Interviewer: The starting design is a nanobody against a ClpX-type ZB domain-containing protein from Actinomycetes.

Target: MVTRHGKICSFCGEPGSKDLQLIGGLGAQVCVTCIDDFHAIVHDEEKRAEAKGTFPWETMSDAEVLATLPQIMASAEQNTAFAHEWVDLLRERNISWAEIGRTLGVSRQAAWERFARKGGDKSESA

Starting nanobody: EVQLLESGGGEVQPGGSLRLSCAASGFTIGGSWMSWYRQAPGKQREWVSTIANGAVKVYAESVKGRFTISRDNAKNTLYLQMSSLRAEDTAVYYCAKRFFGLGAEGLGFISWGQGTLVTVKP

Modelled complex:
């Protein structure tokens, strides 16, 4: 069962449910409605030509733009949580903080500070 | 294909009420940003209300407290309950589906219904 704070569609913000399946990638989630919309637009040259150069925010009211901000923040938190889980997996496989840091283009210390869980994985060398 | 069919418009006295419906087909309304817009004669189309994810609802200031947007996912239908109607609410009302997503190429898109006329007599 997906919690109300667990997963949302990264494209429209709609929470997943038994009636709205989410499909995950590298941290992002997409709902089947968005997939269907993308498929329809990508495969319809007339719609693509009509929509080209039109950004969603160009016709959004201030209230609508403001209302998307919590959804954007929730999507960012969702991606961050996935990154932590991914790093947890690497640590479980004994990949060092130095290697994680090098892979991310940051120092060992920065990787450790970013991802080390409180009270859990405090070993720098392992 | 996406289709939006509005209904429920008509003539009403000031202070009256109407409920607009928008029957949607070709997509699932529950996973979509759905809006009502209106266009009075000689004026630009203006935003009225939007219902988004998790049933978050936003309204234009001119209708806040008088109009209520809702949807019935089982019937794939969007509603606008209008009350305390005023002469300035007279307009053709449009149901709209907003598509997010392909923004880098500017593929934002709005699908429109044909509209339903609401007339509030002076």
């Amino acid at each position: 069962m997906v919690t109300r704070h667990g997963k949302i569609c990264s494209f429209c913000g709609e929470p997943g449910s038994k009636d709205l399946q989410l499909i995950g990638g590298l941290g992002a989630q997409v709902c089947v409605t968005c997939i269907d919309d993308f498929h329809a637009i990508v495969h319809d040259e007339e719609k693509r030509a009509e929509a080209k150069g039109t950004f969603p925010w160009e016709t959004m009211s201030d209230a609508e733009v403001l209302a998307t901000l919590p959804q954007i923040m929730a999507s960012a938190e969702q991606n961050t949580a996935f990154a932590h889980e991914w790093v947890d997996l690497l640590r479980e496989r004994n990949i060092s903080w130095a290697e994680i840091g090098r892979t991310l283009g940051v120092s060992r210390q920065a990787a450790w500070e970013r991802f080390a869980r409180k009270g859990g994985d405090k070993s720098e060398s392992a | 294909e996406v289709q939006l069919l509005e209904s429920g418009g008509g003539e009403v006295q000031p202070g009256g009420s109407l409920r607009l419906s928008c029957a949607a087909s070709g997509f699932t309304i529950g996973g979509s940003w759905m809006s009502w817009y209106r266009q009075a004669p000689g004026k630009q189309r203006e935003w009225v209300s939007t219902i988004a994810n998790g049933a978050v609802k936003v309204y234009a200031e001119s209708v806040k407290g008088r109009f209520t947007i809702s949807r019935d996912n089982a019937k794939n239908t969007l509603y606008l309950q209008m009350s305390s109607l005023r002469a300035e609410d007279t307009a053709v009302y449009y149901c709209a589906k907003r598509f997010f997503g392909l923004g880098a190429e500017g593929l934002g898109f709005i699908s429109w219904g044909q509209g339903t006329l609401v007339t509030v007599k002076p």

How does it sit?

Designer: All structures and binding outcomes here are computed from modelled interfaces, not measured. Numbering runs sequentially along each chain and follows no antibody scheme.

The binder's Trp33, Trp47, Thr50 and Val58 gather around target Glu64, on a helix. Binder Gly54 and Arg71 engage target Glu14, in a loop. In CDR3, Lys97 forms a salt bridge with target Asp37, while the following residues spread over the target's helices and its loop from Gly53 to Met60.

Interviewer: Does the Asn53→Gly variant bind the target more tightly than the starting design?

Designer: No, predicted binding is essentially unchanged. This CDR2 asparagine rests against target Gly13, whereas glycine makes a backbone hydrogen bond to target Gln71. Binder Gly106 also loses its backbone bond to target Gly53. The gains and losses may cancel, and the start remains the incumbent, the design to beat.

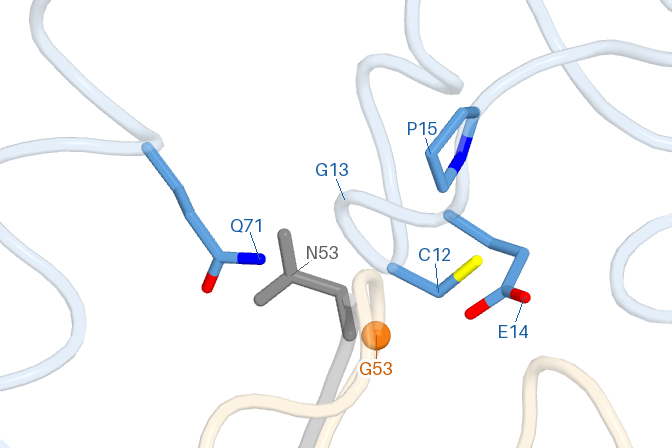
Asn53→Gly, with the old side chain in gray, the new residue in orange, and target residues including Gly13, Glu14 and Gln71 in blue. In every panel, a dashed line is a polar contact in that particular model; the description keeps to bonds found in a majority of the models.

Interviewer: If Leu102→Gly, Gly108→Asn and Phe109→Tyr were the only differences from the incumbent, would binding remain the same?

Designer: Yes, it is predicted to stay about the same, so the incumbent stands. In CDR3, removing Leu102 gives up contact with target Phe38. Asn108 trades glycine's backbone bond to target Thr54 for packing along target Thr54, Phe55 and Pro56 and a hydrogen bond to Thr59. Phe109 lies against target Glu50 and Ala51, while tyrosine meets target Lys47 and hydrogen-bonds to Glu50. The new polar contacts may offset the lost hydrophobic one.

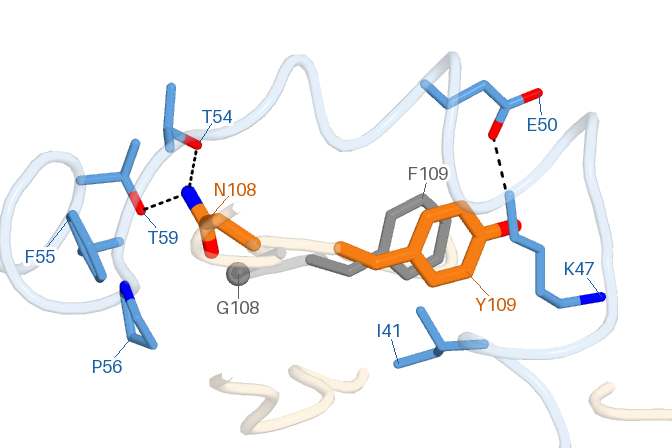
Gly108→Asn and Phe109→Tyr beside target Lys47, Glu50, Thr54, Phe55, Pro56 and Thr59.

Interviewer: True or false: a design with Gly31→Pro, Lys97→Ile and Ala104→Tyr would outperform the incumbent.

Designer: False, it is predicted to underperform and is dropped. In CDR1, Pro31 settles against target Cys12, Thr33 and Cys34, where glycine only skims the surface. But Ile97 cannot keep the salt bridge to target Asp37, and Tyr104 loses alanine's faint contact with target Phe55 without finding a steady partner. The missing charge is a plausible cause, though this design doesn't isolate it.

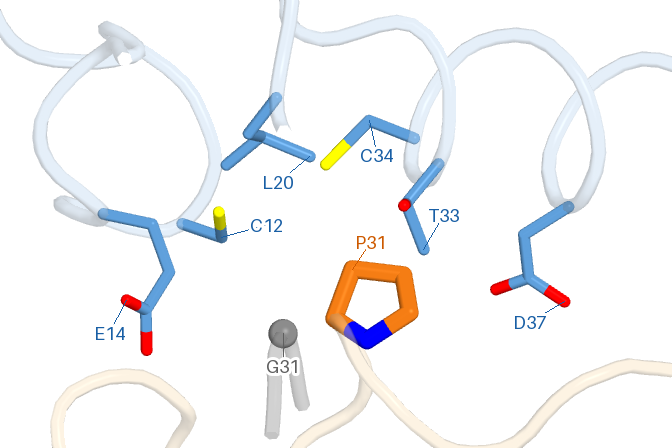
Gly31→Pro near target Cys12, Thr33 and Cys34.

Interviewer: Is Ser32→Leu with Asn53→His and Arg98→Asn an upgrade?

Designer: No, a large predicted downgrade. In the incumbent, Ser32 grazes target Thr33, Asn53 meets target Gly13, and Arg98 hydrogen-bonds to target Pro56 and Thr59 while lying against Met60. The variant cannot be placed reliably, so its contacts are unknown. Asparagine may be too short to stand in for arginine, but any of the changes could contribute.

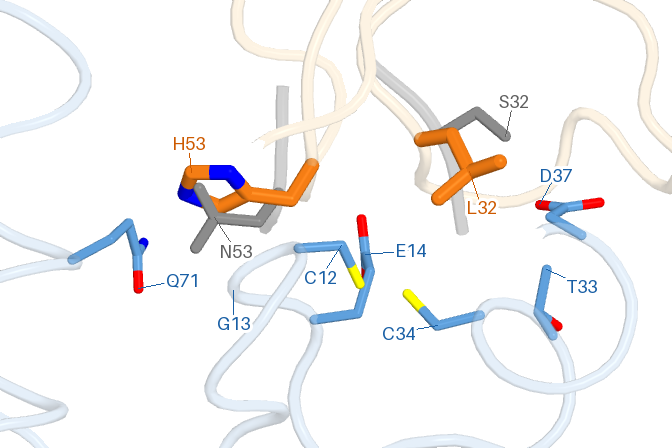
Asn53→His and Ser32→Leu, with target Gly13, Glu14, Thr33 and Asp37.

Interviewer: Does combining Ser35→Arg, Asn53→Tyr and Gly54→His impair binding?

Designer: Yes, predicted binding is severely impaired. Binder Ser35 sits at the edge of target Glu64, Asn53 against target Gly13, and the Gly54 backbone bonds to target Glu14. All the replacements are larger, so crowding is possible, but no trustworthy pose emerges to show it.

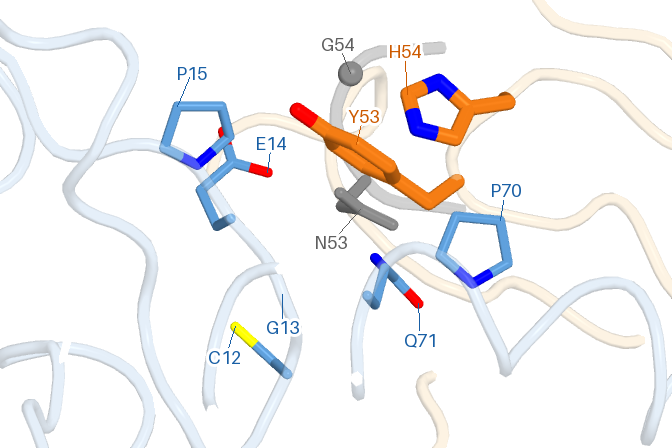
Asn53→Tyr and Gly54→His, with target Gly13, Glu14, Pro15 and Gln71.

Interviewer: Does a variant with only Ser35→Lys bind more tightly than the incumbent?

Designer: No, binding is predicted to be weaker. This CDR1 serine hardly reaches target Glu64, and lysine could in principle pair with that acid. Yet the complex has no dependable arrangement, so contacts don't explain the result. A nearby opposite charge is no guarantee of a gain.

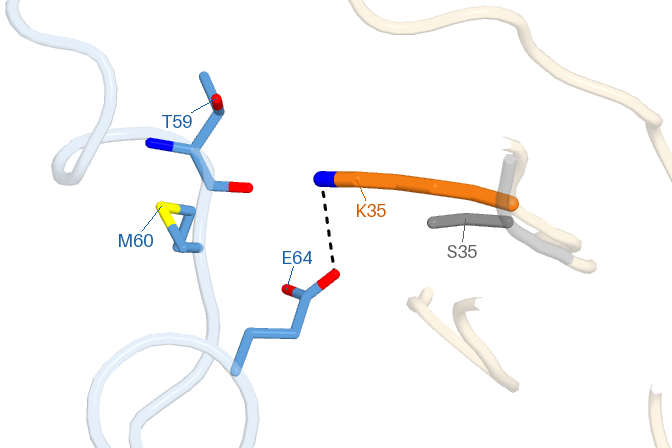
Ser35→Lys, with target Thr59, Met60 and Glu64.

Interviewer: If Gly30→Leu were the only difference, would binding remain the same?

Designer: No, it is predicted to increase. Glycine here in CDR1 only brushes target Glu14. Leucine nestles against target Glu14, Asp19 and Leu20, and its backbone hydrogen-bonds to target Thr33. Covering this patch with a nonpolar side chain probably outweighs the contact lost between binder Phe100 and target Met60. This design becomes the incumbent, and Leu30 carries forward.

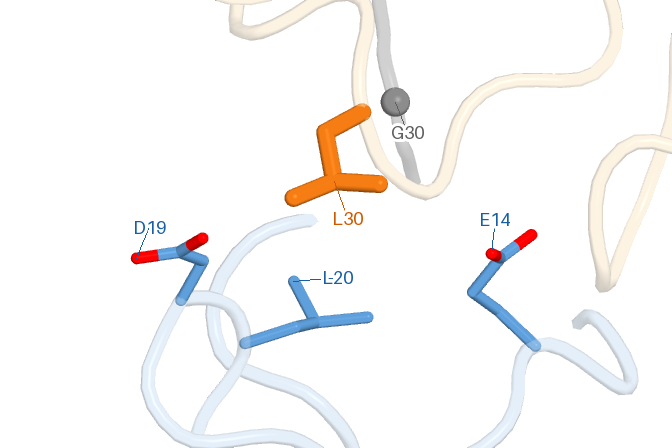
Gly30→Leu beside target Glu14, Asp19 and Leu20.

Interviewer: True or false: adding Gly31→Leu would outperform the incumbent.

Designer: False, it is expected to underperform badly. Gly31 lightly touches target Cys12, Glu14, Leu20 and Thr33. Leucine presses against the last three, but binder Leu30 loses its contacts with target Asp19 and Leu20 and its bond to Thr33. The neighbouring leucines seem to compete for the same patch.

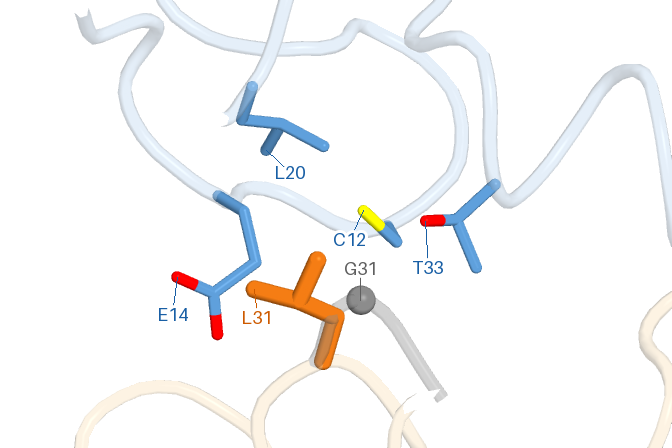
Gly31→Leu beside target Cys12, Glu14, Leu20 and Thr33.

Interviewer: Is Arg98→Ile an upgrade?

Designer: No, a predicted downgrade. This CDR3 arginine hydrogen-bonds to the target backbone at Pro56 and Thr59 and to the Thr59 side chain, and lies against Met60. Isoleucine just grazes target Pro56. It has neither the reach nor the hydrogen-bond donors that this loop appears to favor.

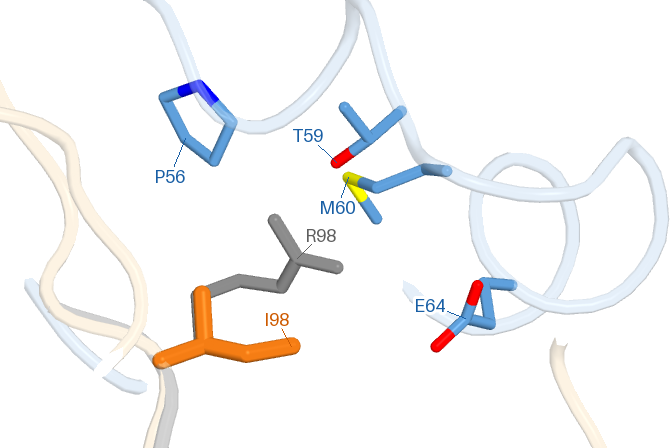
Arg98→Ile near target Pro56, Thr59 and Met60.

Interviewer: Does Thr50→Val impair binding?

Designer: Yes, modelled binding is impaired. In CDR2, Thr50 both touches and hydrogen-bonds to target Glu64. Valine has nearly the same shape, with a methyl replacing the hydroxyl, and keeps only a faint contact. That points to the hydroxyl as the useful part. Binder Phe100 regains target Met60, which apparently doesn't compensate.

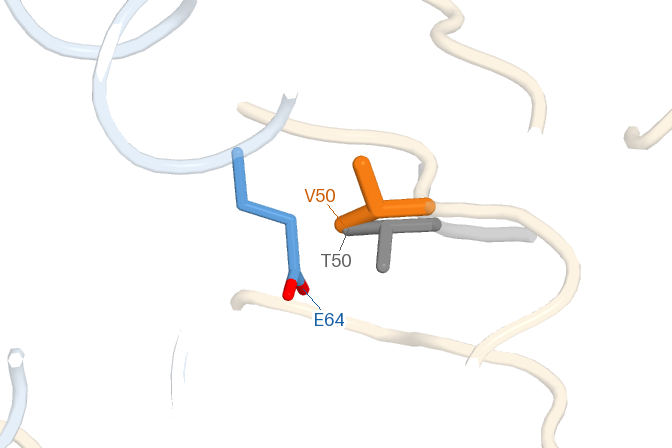
Thr50→Val beside target Glu64.

Interviewer: Does the Lys97→Gly variant bind more tightly than the incumbent?

Designer: No, predicted binding is far weaker. The salt bridge to target Asp37 disappears, and glycine offers no lasting contact in its place. Binder Leu30 also loses its hold on target Asp19 and Thr33, although binder Arg98 gains a salt bridge to target Glu64. Together with the Ile97 design, this suggests that the lysine's charge helps position the binder.

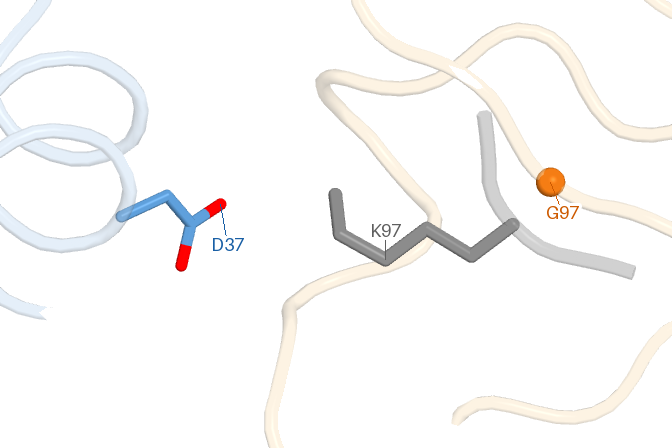
Lys97→Gly near target Asp37.

Interviewer: If Val58→Tyr were the only difference, would binding stay the same?

Designer: No, it is predicted to decrease. This CDR2 valine rests on target Ala63. Tyrosine instead reaches target Ala67 and hydrogen-bonds to its backbone. New bonds form to target Glu64, but binder Trp33 loses target Met60 and Glu64, and binder Trp47 loses target Ser61. The larger ring may unsettle the tryptophans' packing.

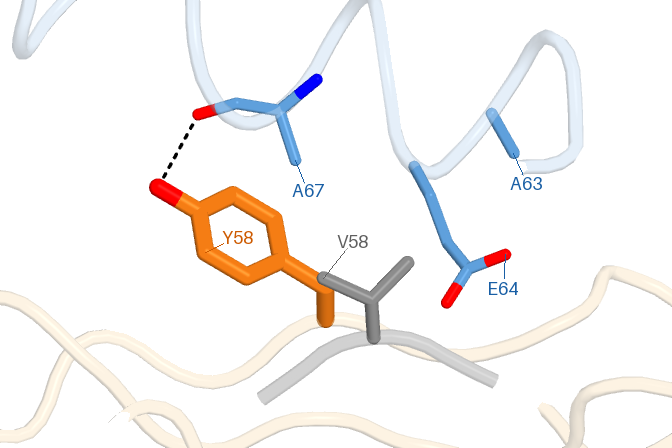
Val58→Tyr beside target Ala63, Glu64 and Ala67.

Interviewer: True or false: the Thr50→Asn variant would outperform the incumbent.

Designer: False, it underperforms in the prediction. Asparagine is polar, yet it doesn't reproduce threonine's bond to target Glu64 or make any other stable contact. Binder Trp33 loses that glutamate too. Taken with valine, this suggests the position needs a precisely placed hydroxyl.

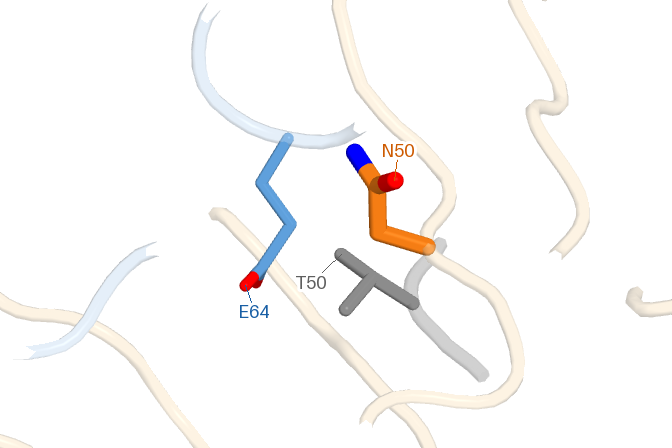
Thr50→Asn near target Glu64.

Interviewer: Is Ser32→Tyr an upgrade?

Designer: No, a computed downgrade. The CDR1 serine only skims target Thr33, while tyrosine lies against target Thr33 and Asp37 and hydrogen-bonds to the latter. Although CDR3 gains contacts too, binder Leu30 loses target Leu20 and its bond to Thr33, and binder Asn53 leaves target Gly13. As with Leu31, bulk near Leu30 may cost more than it adds.

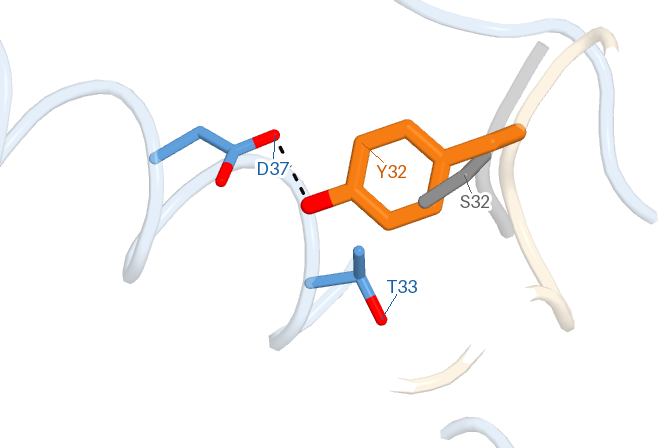
Ser32→Tyr beside target Thr33 and Asp37.

Interviewer: Do Ser32→Lys, Ser35→Arg and Gly54→Phe together impair binding?

Designer: Yes, binding is predicted to suffer. Where the serines make only glancing contact, Lys32 forms a salt bridge with target Asp37, and Arg35 does so with target Glu64. Phe54 exchanges glycine's backbone bond to target Glu14 for contact with Pro15. Meanwhile binder Trp33 loses target Glu64, and CDR3 loses backbone bonds to target Gly53 and Thr54. The new charge pairs may not repay that disruption, but no single change can be blamed.

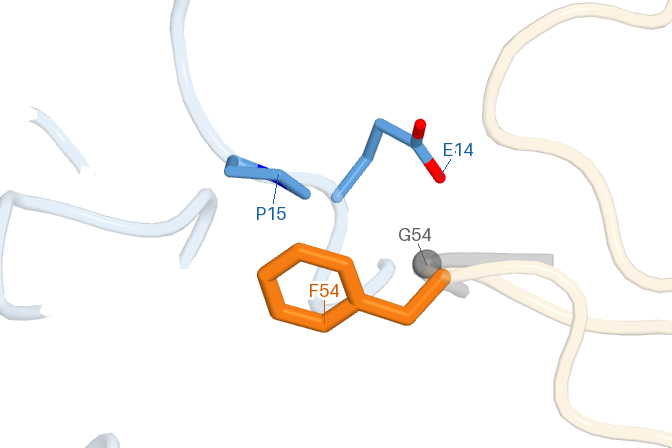
Gly54→Phe beside target Glu14 and Pro15.

Interviewer: Does the Val58→Phe variant bind more tightly than the incumbent?

Designer: No, modelled binding is weaker. Like tyrosine, phenylalanine abandons target Ala63 for Ala67, and here binder Gly106 loses a backbone bond to target Thr54. Both rings fall short, so size seems a likelier problem than tyrosine's hydroxyl.

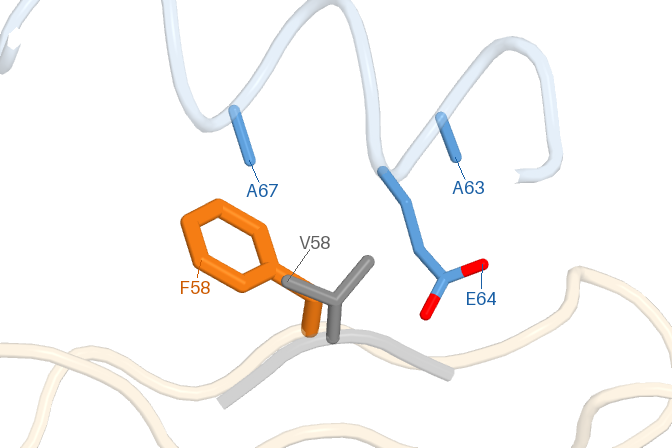
Val58→Phe beside target Ala63, Glu64 and Ala67.

Interviewer: If Phe100→Gly, Gly108→Asn and Phe109→Tyr were the only differences, would binding remain the same?

Designer: No, it is predicted to increase, and all three changes join Leu30 in the new incumbent. Gly100 gives up phenylalanine's contact with target Pro56 and makes a backbone hydrogen bond to target Asp37. Asn108 replaces the backbone bond to target Thr54 with one to Phe55, packing along target Thr54 to Pro56. Tyr109 keeps target Ile41 and Lys47 and swaps Ala51 for Glu50.

CDR3 appears to resettle: binder Leu102 gains a backbone bond to target Phe11, while binder Arg98 loses its packing against target Thr59 and Met60. Glycine's flexibility may allow this. Asn108 and Tyr109 only tie when combined with Leu102→Gly, but that design also lacks Leu30, so the credit cannot be assigned.

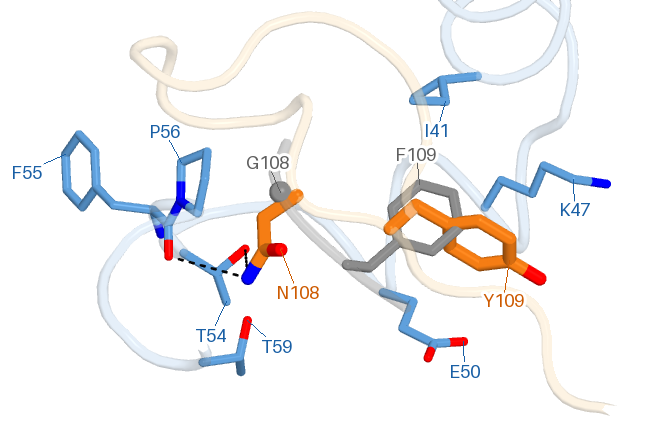
Gly108→Asn and Phe109→Tyr among target Ile41, Lys47, Glu50, Thr54, Phe55 and Pro56.

Interviewer: True or false: the Ala52→Gln variant would outperform this incumbent.

Designer: True, it is predicted to outperform it, and the change is kept. Alanine here in CDR2 has no steady partner. The longer glutamine hydrogen-bonds to target Thr68 and Gln71, polar helix residues that suit an amide. Binder Trp33 shifts from target Glu64 to Cys12, and binder Gly54 loses its bond to target Glu14. Reaching the helix probably drives the gain.

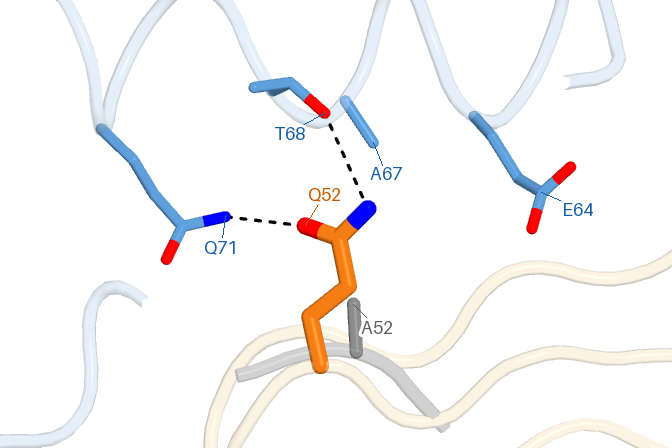
Ala52→Gln beside target Glu64, Ala67, Thr68 and Gln71.

Interviewer: Which design is best overall?

Designer: The one carrying Gly30→Leu, Ala52→Gln, Phe100→Gly, Gly108→Asn and Phe109→Tyr. It is predicted to bind far better than the start, with moderate confidence in its modelled interface.

Its sequence is: EVQLLESGGGEVQPGGSLRLSCAASGFTILGSWMSWYRQAPGKQREWVSTIQNGAVKVYAESVKGRFTISRDNAKNTLYLQMSSLRAEDTAVYYCAKRFGGLGAEGLNYISWGQGTLVTVKP

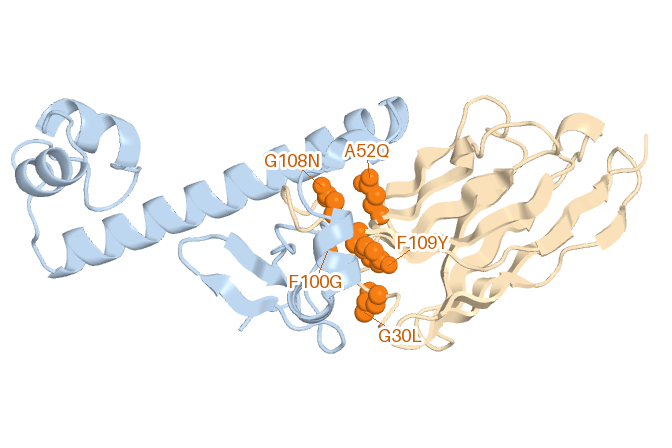
The whole final complex, with the target pale blue, the binder pale orange, and side chains that differ from the start as orange spheres.

Interviewer: What does this target want from a binder?

Designer: The predictions favor well-placed partners for its acids: Lys97 for target Asp37, and the Thr50 hydroxyl for target Glu64. Framework Trp47 also bonds to target Glu64, and Arg71 pairs with target Glu14, though neither is varied here.

They also favor nonpolar Leu30 against target Leu20, the Gln52 amide by target Thr68 and Gln71, compact Val58 on target Ala63, and a long donor, Arg98, at target Thr59. In CDR3, Gly100, Asn108 and Tyr109 are favored as a set.

They argue against aromatic rings at binder position 58, bulk at 31 and 32 beside Leu30, and long positive side chains at 35. An added hydrogen bond or salt bridge can still leave predicted binding weaker when it displaces contacts that already fit.